# Mutating a nanobody against the acyl-coenzyme A thioesterase PaaI

Target, PaaI: MMQHDGFSKWLGIEIIEIKEGYSKIKMKIRAEMVNGFGIIHGGIAFSLADSAFAFACNNRNVLSVALDTSINFIKPIHIGDELTAEAKELHNGKSTGLYHISISNQNNHEVAVFKGLCYRTDKKLIEK

Starting nanobody, numbered sequentially along the chain: QVKLEESGGGLVQAGGSLRLSCAASERTSSNIFTAWFRQAPGAEREFVAVIMWINGNTYYADSVKGRFTISRDNAKVTVYLQMNNLKREDTAVYFCAVDFLFYMSSDENEYDYWGQGTQVTVSS

Predicted complex (target, then binder):
Amino acid sequence: MMQHDGFSKWLGIEIIEIKEGYSKIKMKIRAEMVNGFGIIHGGIAFSLADSAFAFACNNRNVLSVALDTSINFIKPIHIGDELTAEAKELHNGKSTGLYHISISNQNNHEVAVFKGLCYRTDKKLIEK
Amino acid sequence: QVKLEESGGGLVQAGGSLRLSCAASERTSSNIFTAWFRQAPGAEREFVAVIMWINGNTYYADSVKGRFTISRDNAKVTVYLQMNNLKREDTAVYFCAVDFLFYMSSDENEYDYWGQGTQVTVSS
């Protein structure tokens, strides 16, 4: 990836916890994250969930890449919201992994749910 | 833009110790991992160690495991590499590197932000 941290840096992602098959991250919704109609870009919530997914599926020292993702937007997201994404591994296979990501706001209301299926390559992330 | 400054290099006798420092100009959410790499004259740059800031998890190259310890000081925004029982083969320029990554990595091509390096020379 030629610029693999630039977009995540712009999002302002803050890591709360990462462990095997799990991640919990957060971000604050800023005014520049709205479209020309003043409506928050759905891609912002997607990108937060996708980041949590990437952290969760890549903490086993095997490079894992997204095969399929989907998101359902449940509740509105407003400027100033603090969103928390929590990724949990549902299934860990040799070639694939399945993850559920819940996004909640500062009032603990679920605003989106995300499902991610990854492919586990043969490439180790740390070569000894 | 984050700037990295390595220090602590020098000349040391085999069996000796040195501690390298990698000071960052600022801590940002983008500095998830800090890694050390080294490059001997005429050789490719090779991975030494990496640390994840949030939890302190570390990984080491097999050639340095048990002799080198990577650590961090959150207050000083500084990562250290304690090098013990140094061998002639450890002679190299040592570089620290940072990036926002979704995973820890020993691949130098994953890191975009590098220090200028500090020379470590181990005499026989």

None of these binders was made or assayed; all structures and binding effects are predictions.

## Step 1: S30T, Y59R and F100D

Carrying S30T, Y59R and F100D, the nanobody was predicted to bind more weakly than the starting baseline. S30 in CDR1 had grazed target K9, Y59 in CDR2 had rested on target I126, and F100 in CDR3 had covered the target's helical S8 and F55. The variant could not be placed reliably. Putting charges where two rings had packed was a plausible cause, though no mutation was isolated.

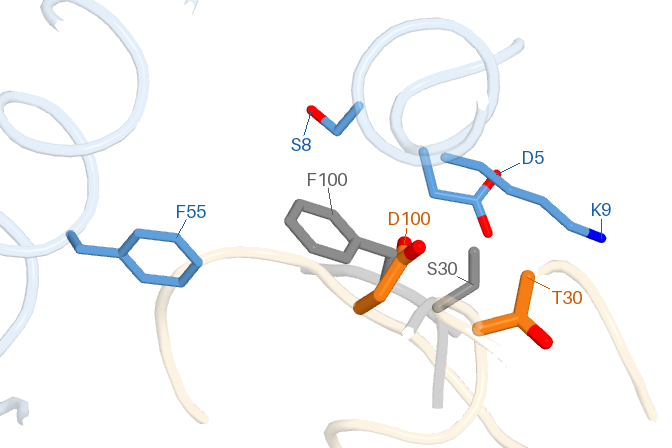
F100D and S30T overlaid on the earlier pose near target S8, K9 and F55, with old side chains gray, new ones orange and target residues blue. In every panel, a dashed line is a polar contact in that particular model; the text counts only contacts that most of the models share.

## Step 2: F100T

The F100T variant bound worse in the model, with no dependable pose. Threonine was probably too short to replace the ring against target S8 and F55.

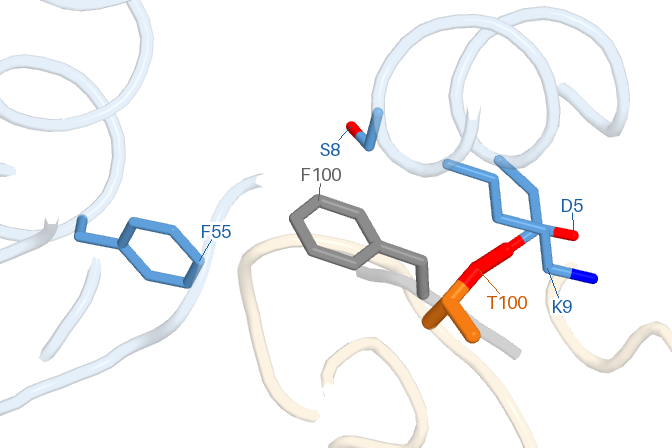
F100T beside target D5, S8, K9 and F55.

## Step 3: S29G, S30T and S105R

With S29G, S30T and S105R, binding would probably have been compromised. The serines had only brushed the target: S29 at I13, S30 at K9, and CDR3's S105 at L125 and I126. Such light contacts did not explain why the pose became uncertain.

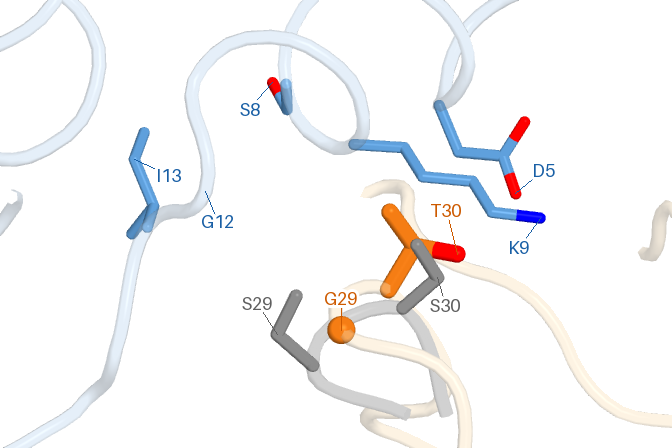
S29G and S30T overlaid on the earlier pose near target K9, G12 and I13.

## Step 4: S30G, E110L and Y113F

Together, S30G, E110L and Y113F hurt predicted binding and left the placement unclear. S30 and CDR3's Y113 had skimmed target K9, while E110, also in CDR3, had hydrogen-bonded to target H4. That bond used the binder's backbone, which leucine retains, so the contacts offered no obvious cause.

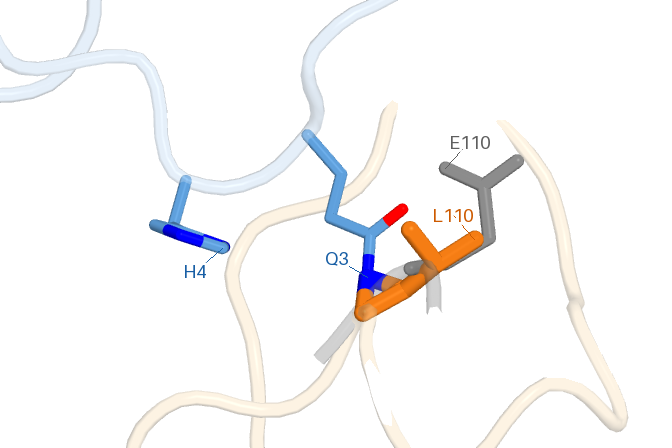
E110L near target Q3 and H4.

## Step 5: Y103H, M104V and Y111H

Carrying Y103H, M104V and Y111H in CDR3, the nanobody was probably a weaker binder than the baseline. Y103 had nestled against the target's loop residues N58, L63 and L125, M104 had met target I126, and Y111 had grazed target H4. No trustworthy pose emerged, perhaps because the smaller replacements covered this largely hydrophobic patch poorly.

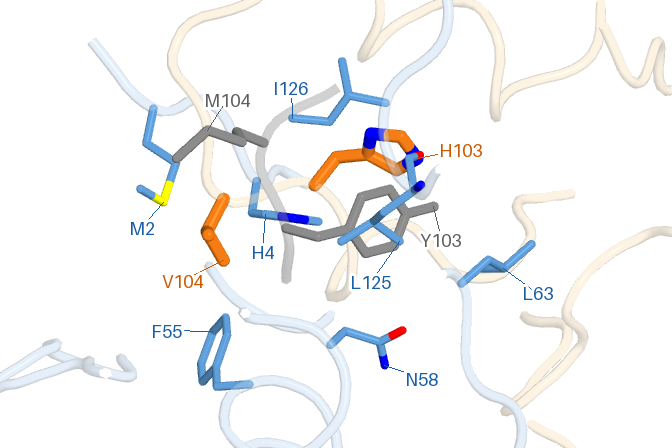
Y103H and M104V near target N58, L63, L125 and I126.

## Step 6: I54L

The I54L variant was predicted to bind worse and had no convincing pose. I54 in CDR2 had leaned on I15 in a target strand. Leucine is similarly hydrophobic but branches farther from the backbone, so shape may have mattered.

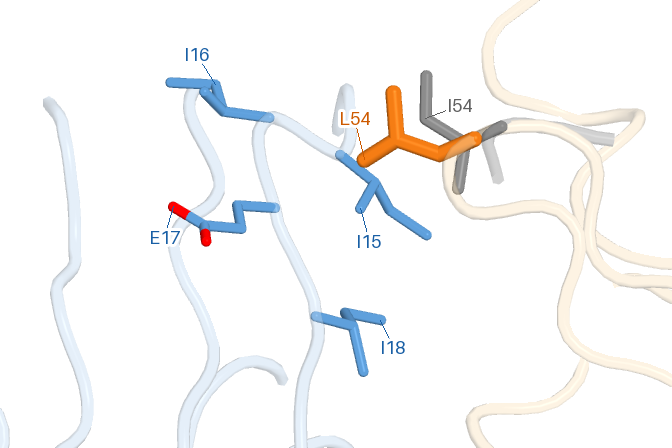
I54L beside target I15, I16, E17 and I18.

## Step 7: D99Q

With D99Q, binding would probably have suffered. D99 in CDR3 had lain against target H4 and hydrogen-bonded to it. Glutamine can also form hydrogen bonds, and the contacts did not reveal why its pose was unreliable.

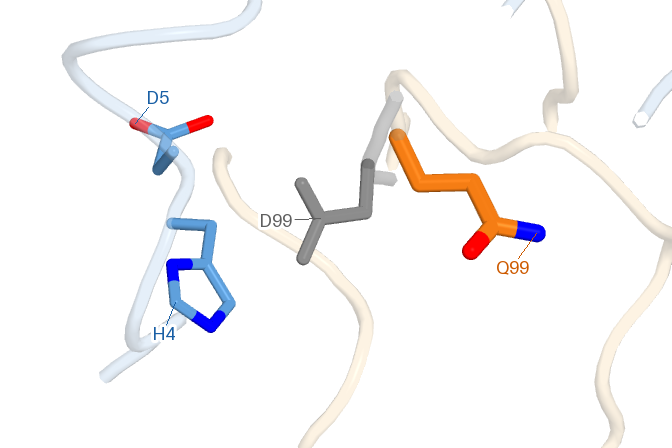
D99Q near target H4 and D5.

## Step 8: L101G

L101G helped computed binding and became the baseline. The CDR3 leucine had only brushed target H4 and F55, and glycine similarly brushed target Q3 and F55. Elsewhere, binder D112 gained a hydrogen bond to target H4, while binder F100 lost its packing against target S8. Removing a bulky, little-used side chain may have let CDR3 and the target's N-terminus settle together differently.

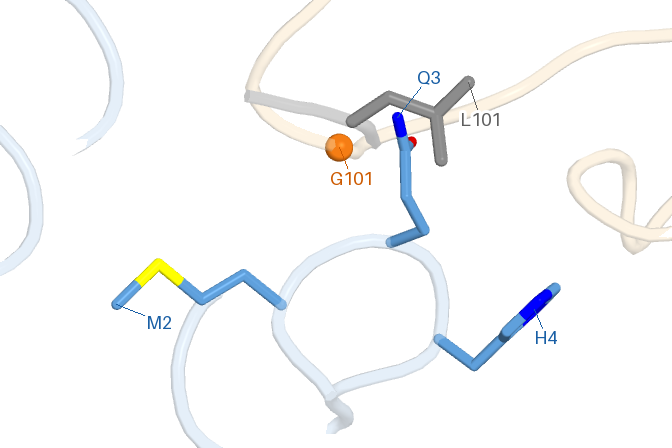
L101G near target M2, Q3 and H4.

## Step 9: D99Y, G101P and D112E

Carrying D99Y, G101P and D112E, the nanobody was probably a much weaker binder than the new baseline. D99 and D112 had hydrogen-bonded to target Q3 and H4 respectively, with G101 skimming target Q3 and F55. The variant could not be positioned with confidence. Added bulk or proline's restricted backbone could each have disturbed CDR3.

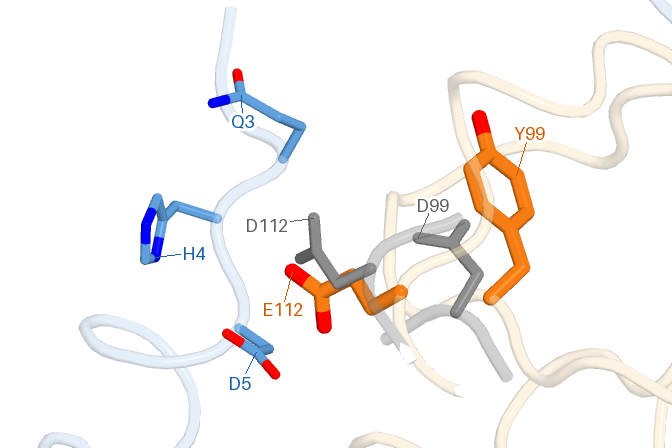
D112E and D99Y near target Q3, H4 and D5.

## Step 10: F102D

The F102D variant bound far worse in the prediction, without a credible pose. F102 in CDR3 had sat against target M2 and the helical S51, A54 and F55. Aspartate removed the ring and probably brought a charge into mostly nonpolar surroundings, where shedding water is costly.

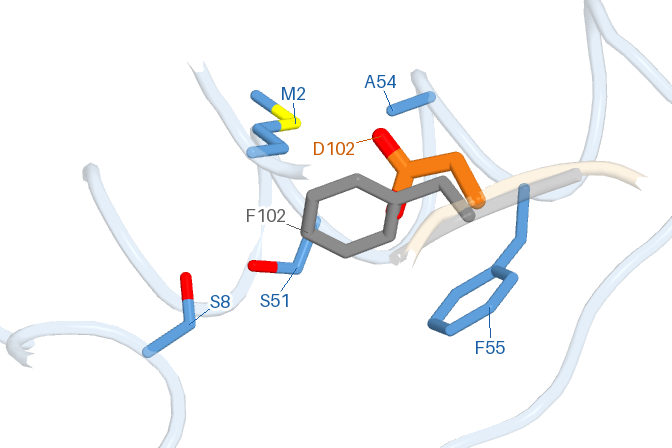
F102D overlaid on the earlier pose near target S51, A54 and F55.

## Step 11: Y59L

With Y59L, binding would probably have been severely compromised. The tyrosine had rested on target I126, whereas the leucine variant had no reliable placement. Hydrophobicity alone seemed insufficient; the ring's reach or flat face may have been needed.

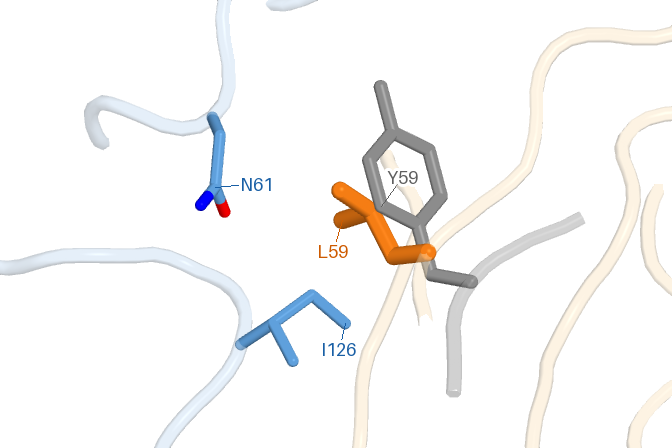
Y59L near target N61 and I126.

## Step 12: S30R

S30R neither helped nor hurt predicted binding appreciably and was not retained. Arginine lay against target K9, which serine had only grazed, and binder N55 in CDR2 gained a hydrogen bond to the backbone of target I18. Bringing two positive charges together may have offset these gains.

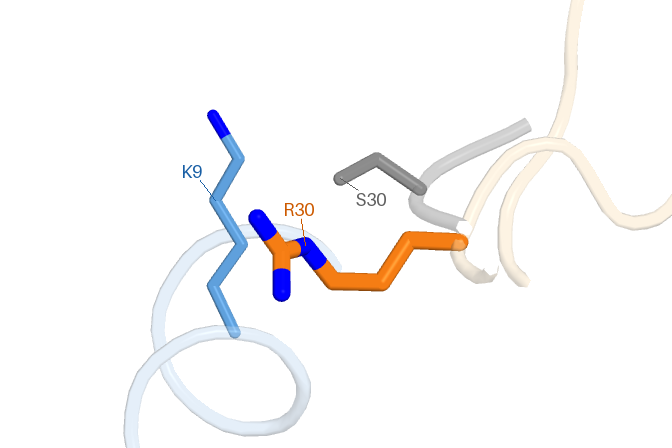
S30R beside target K9.

## Step 13: Y103F

Carrying Y103F, the nanobody was probably a far weaker binder than the baseline, and its pose was uncertain. Y103 had contacted target Q3, N58, L63 and L125, hydrogen-bonding to Q3 through its own backbone. Only the hydroxyl was removed, and since no hydrogen bond had been seen from it, the contacts left this large loss unexplained.

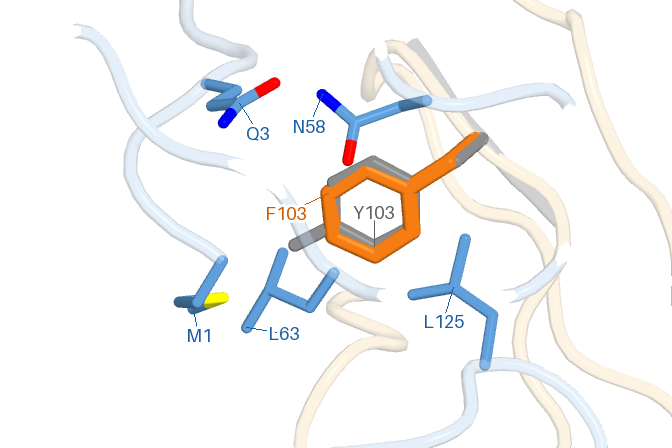
Y103F near target Q3, N58, L63 and L125.

## Step 14: D99L

The D99L variant was predicted to bind better and became the baseline. Leucine gave up aspartate's hydrogen bond to target Q3 but stayed packed against it. Binder N55 bonded to the backbone of target I18, binder Y59 reached target N61, and binder F100 returned to target S8. Given glutamine's earlier result, the benefit may have come from a compact nonpolar side chain rather than charge removal alone.

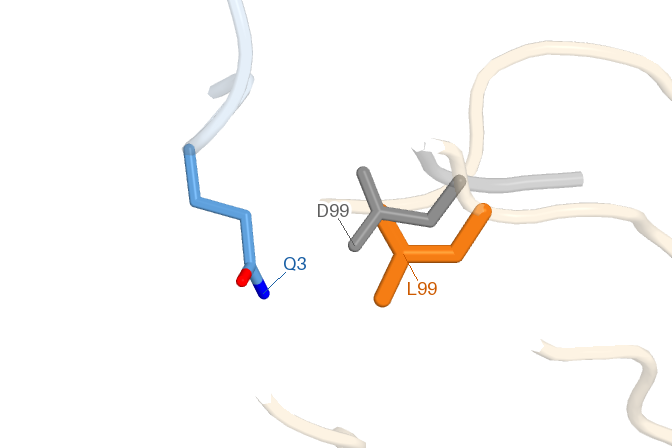
D99L beside target Q3.

## Step 15: S106R

With S106R, binding would probably have been badly compromised. S106 in CDR3 had paired backbone to backbone with target L125, touched target I126 and hydrogen-bonded to the backbone of target E127. Arginine kept no stable contact, presumably being too large to lie so close to this loop.

Binder F47, in the framework, also lost target I126, and the new N55 and Y59 contacts disappeared. Binder D112 formed a salt bridge with target K9 and binder Y59 met target E127, but these did not compensate.

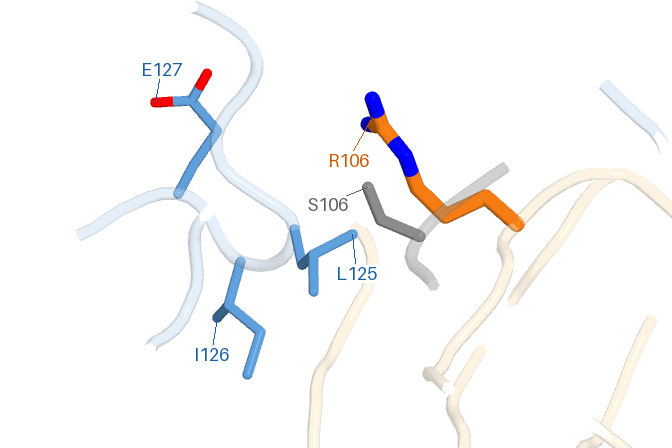
S106R near target L125, I126 and E127.

## Step 16: D112W

D112W greatly hurt predicted binding and gave no dependable pose. In this baseline, D112 had only grazed target M2, so lost contacts explained little. The large indole may have crowded CDR3 or the target's N-terminus.

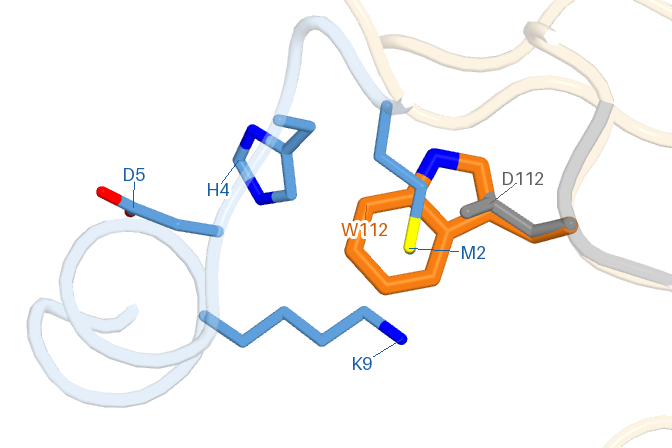
D112W overlaid on the earlier pose near target M2, H4, D5 and K9.

## Step 17: Y59H, L99A and Y113L

Carrying Y59H, L99A and Y113L, the nanobody was probably a weaker binder than the baseline. H59 kept target I126 but lost target N61, A99 no longer held target Q3, and L113 lost the light touch on target K9. All were smaller side chains, so thinner packing was a likely cause, though the blame could not be divided.

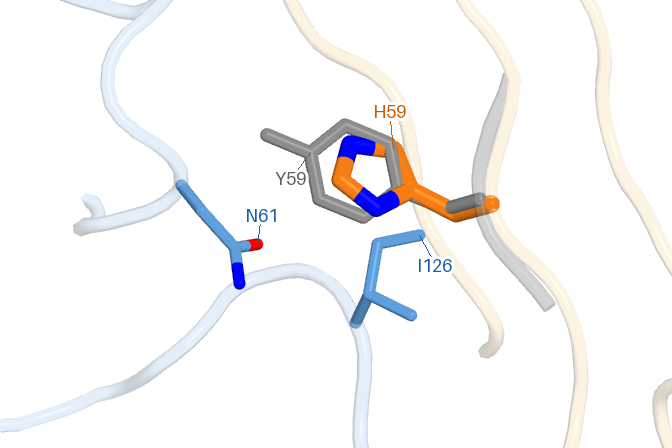
Y59H near target N61 and I126.

## Step 18: G101S, F102Y and E110K

The G101S, F102Y and E110K variant bound far better in the model and became the baseline. Y102 kept the ring against target S51, A54 and F55 and formed hydrogen bonds to target S8 and S51, though the earlier backbone bond to target Q3 was gone. S101 only brushed target F55, and K110 lost glutamate's faint contacts with target M1, M2 and Q3.

Binder M104 spread onto target N61 and L125, while binder L99 and Y103 let go of target Q3. A hydroxyl pairing with serines beside a hydrophobic patch was an appealing explanation, but F102Y was never tried alone.

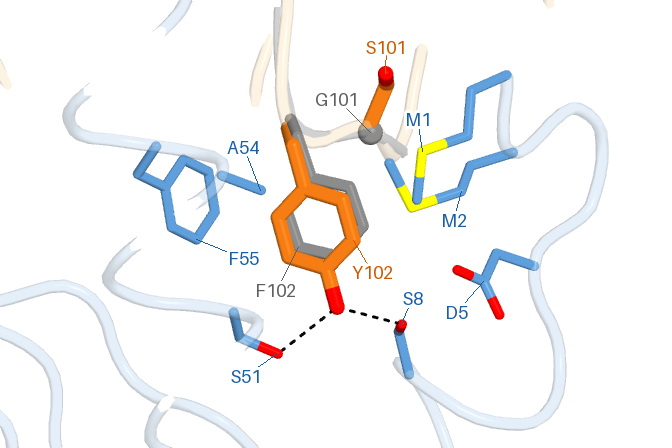
F102Y and G101S near target S8, S51, A54 and F55.

## The final design and what PaaI favors

The best design carried D99L, L101S, F102Y and E110K relative to the start, with a confidently modelled interface and much stronger predicted binding.

Final sequence: QVKLEESGGGLVQAGGSLRLSCAASERTSSNIFTAWFRQAPGAEREFVAVIMWINGNTYYADSVKGRFTISRDNAKVTVYLQMNNLKREDTAVYFCAVLFSYYMSSDENKYDYWGQGTQVTVSS

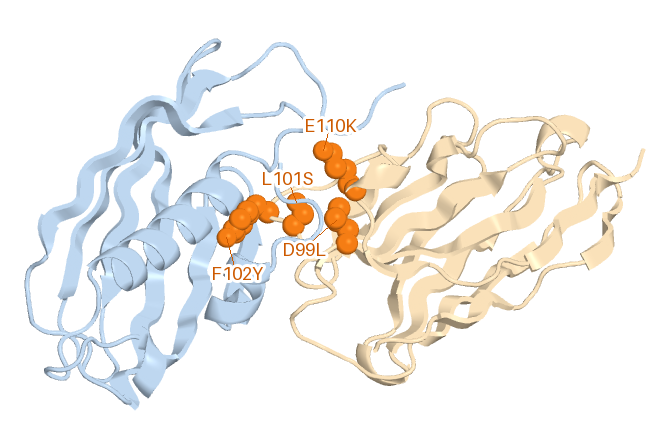
The final complex, with the target pale blue, the binder pale orange and side chains differing from the start as orange spheres.

The predictions favor aromatic CDR3 residues against the target's helices: binder F100 over target D5, S8 and K9, and binder Y102 over target S51, A54 and F55, with hydrogen bonds to S8 and S51. At the target's loops, they favor tyrosines at binder 103, against N58, L63 and L125, and at binder 59, against N61 and I126. Binder F47 and M104 added hydrophobic cover for target I126, while the small, polar binder S106 bonded to that loop's backbone.

Along the target's I15 to I18 strand, the model kept hydrophobic binder residues I32, M52 and I54, with binder N55 bonding to the target backbone. It preferred leucine at binder 99 and a small residue at 101, although neither made much final contact. Contacts with the target's N-terminus kept shifting and looked a less dependable anchor.

The predictions argue against small polar or charged replacements for the rings at binder 100 and 102, and against bulky residues at 106 and 112. Even the conservative I54L and Y103F lowered computed binding, so similar chemistry was no guarantee of a similar fit.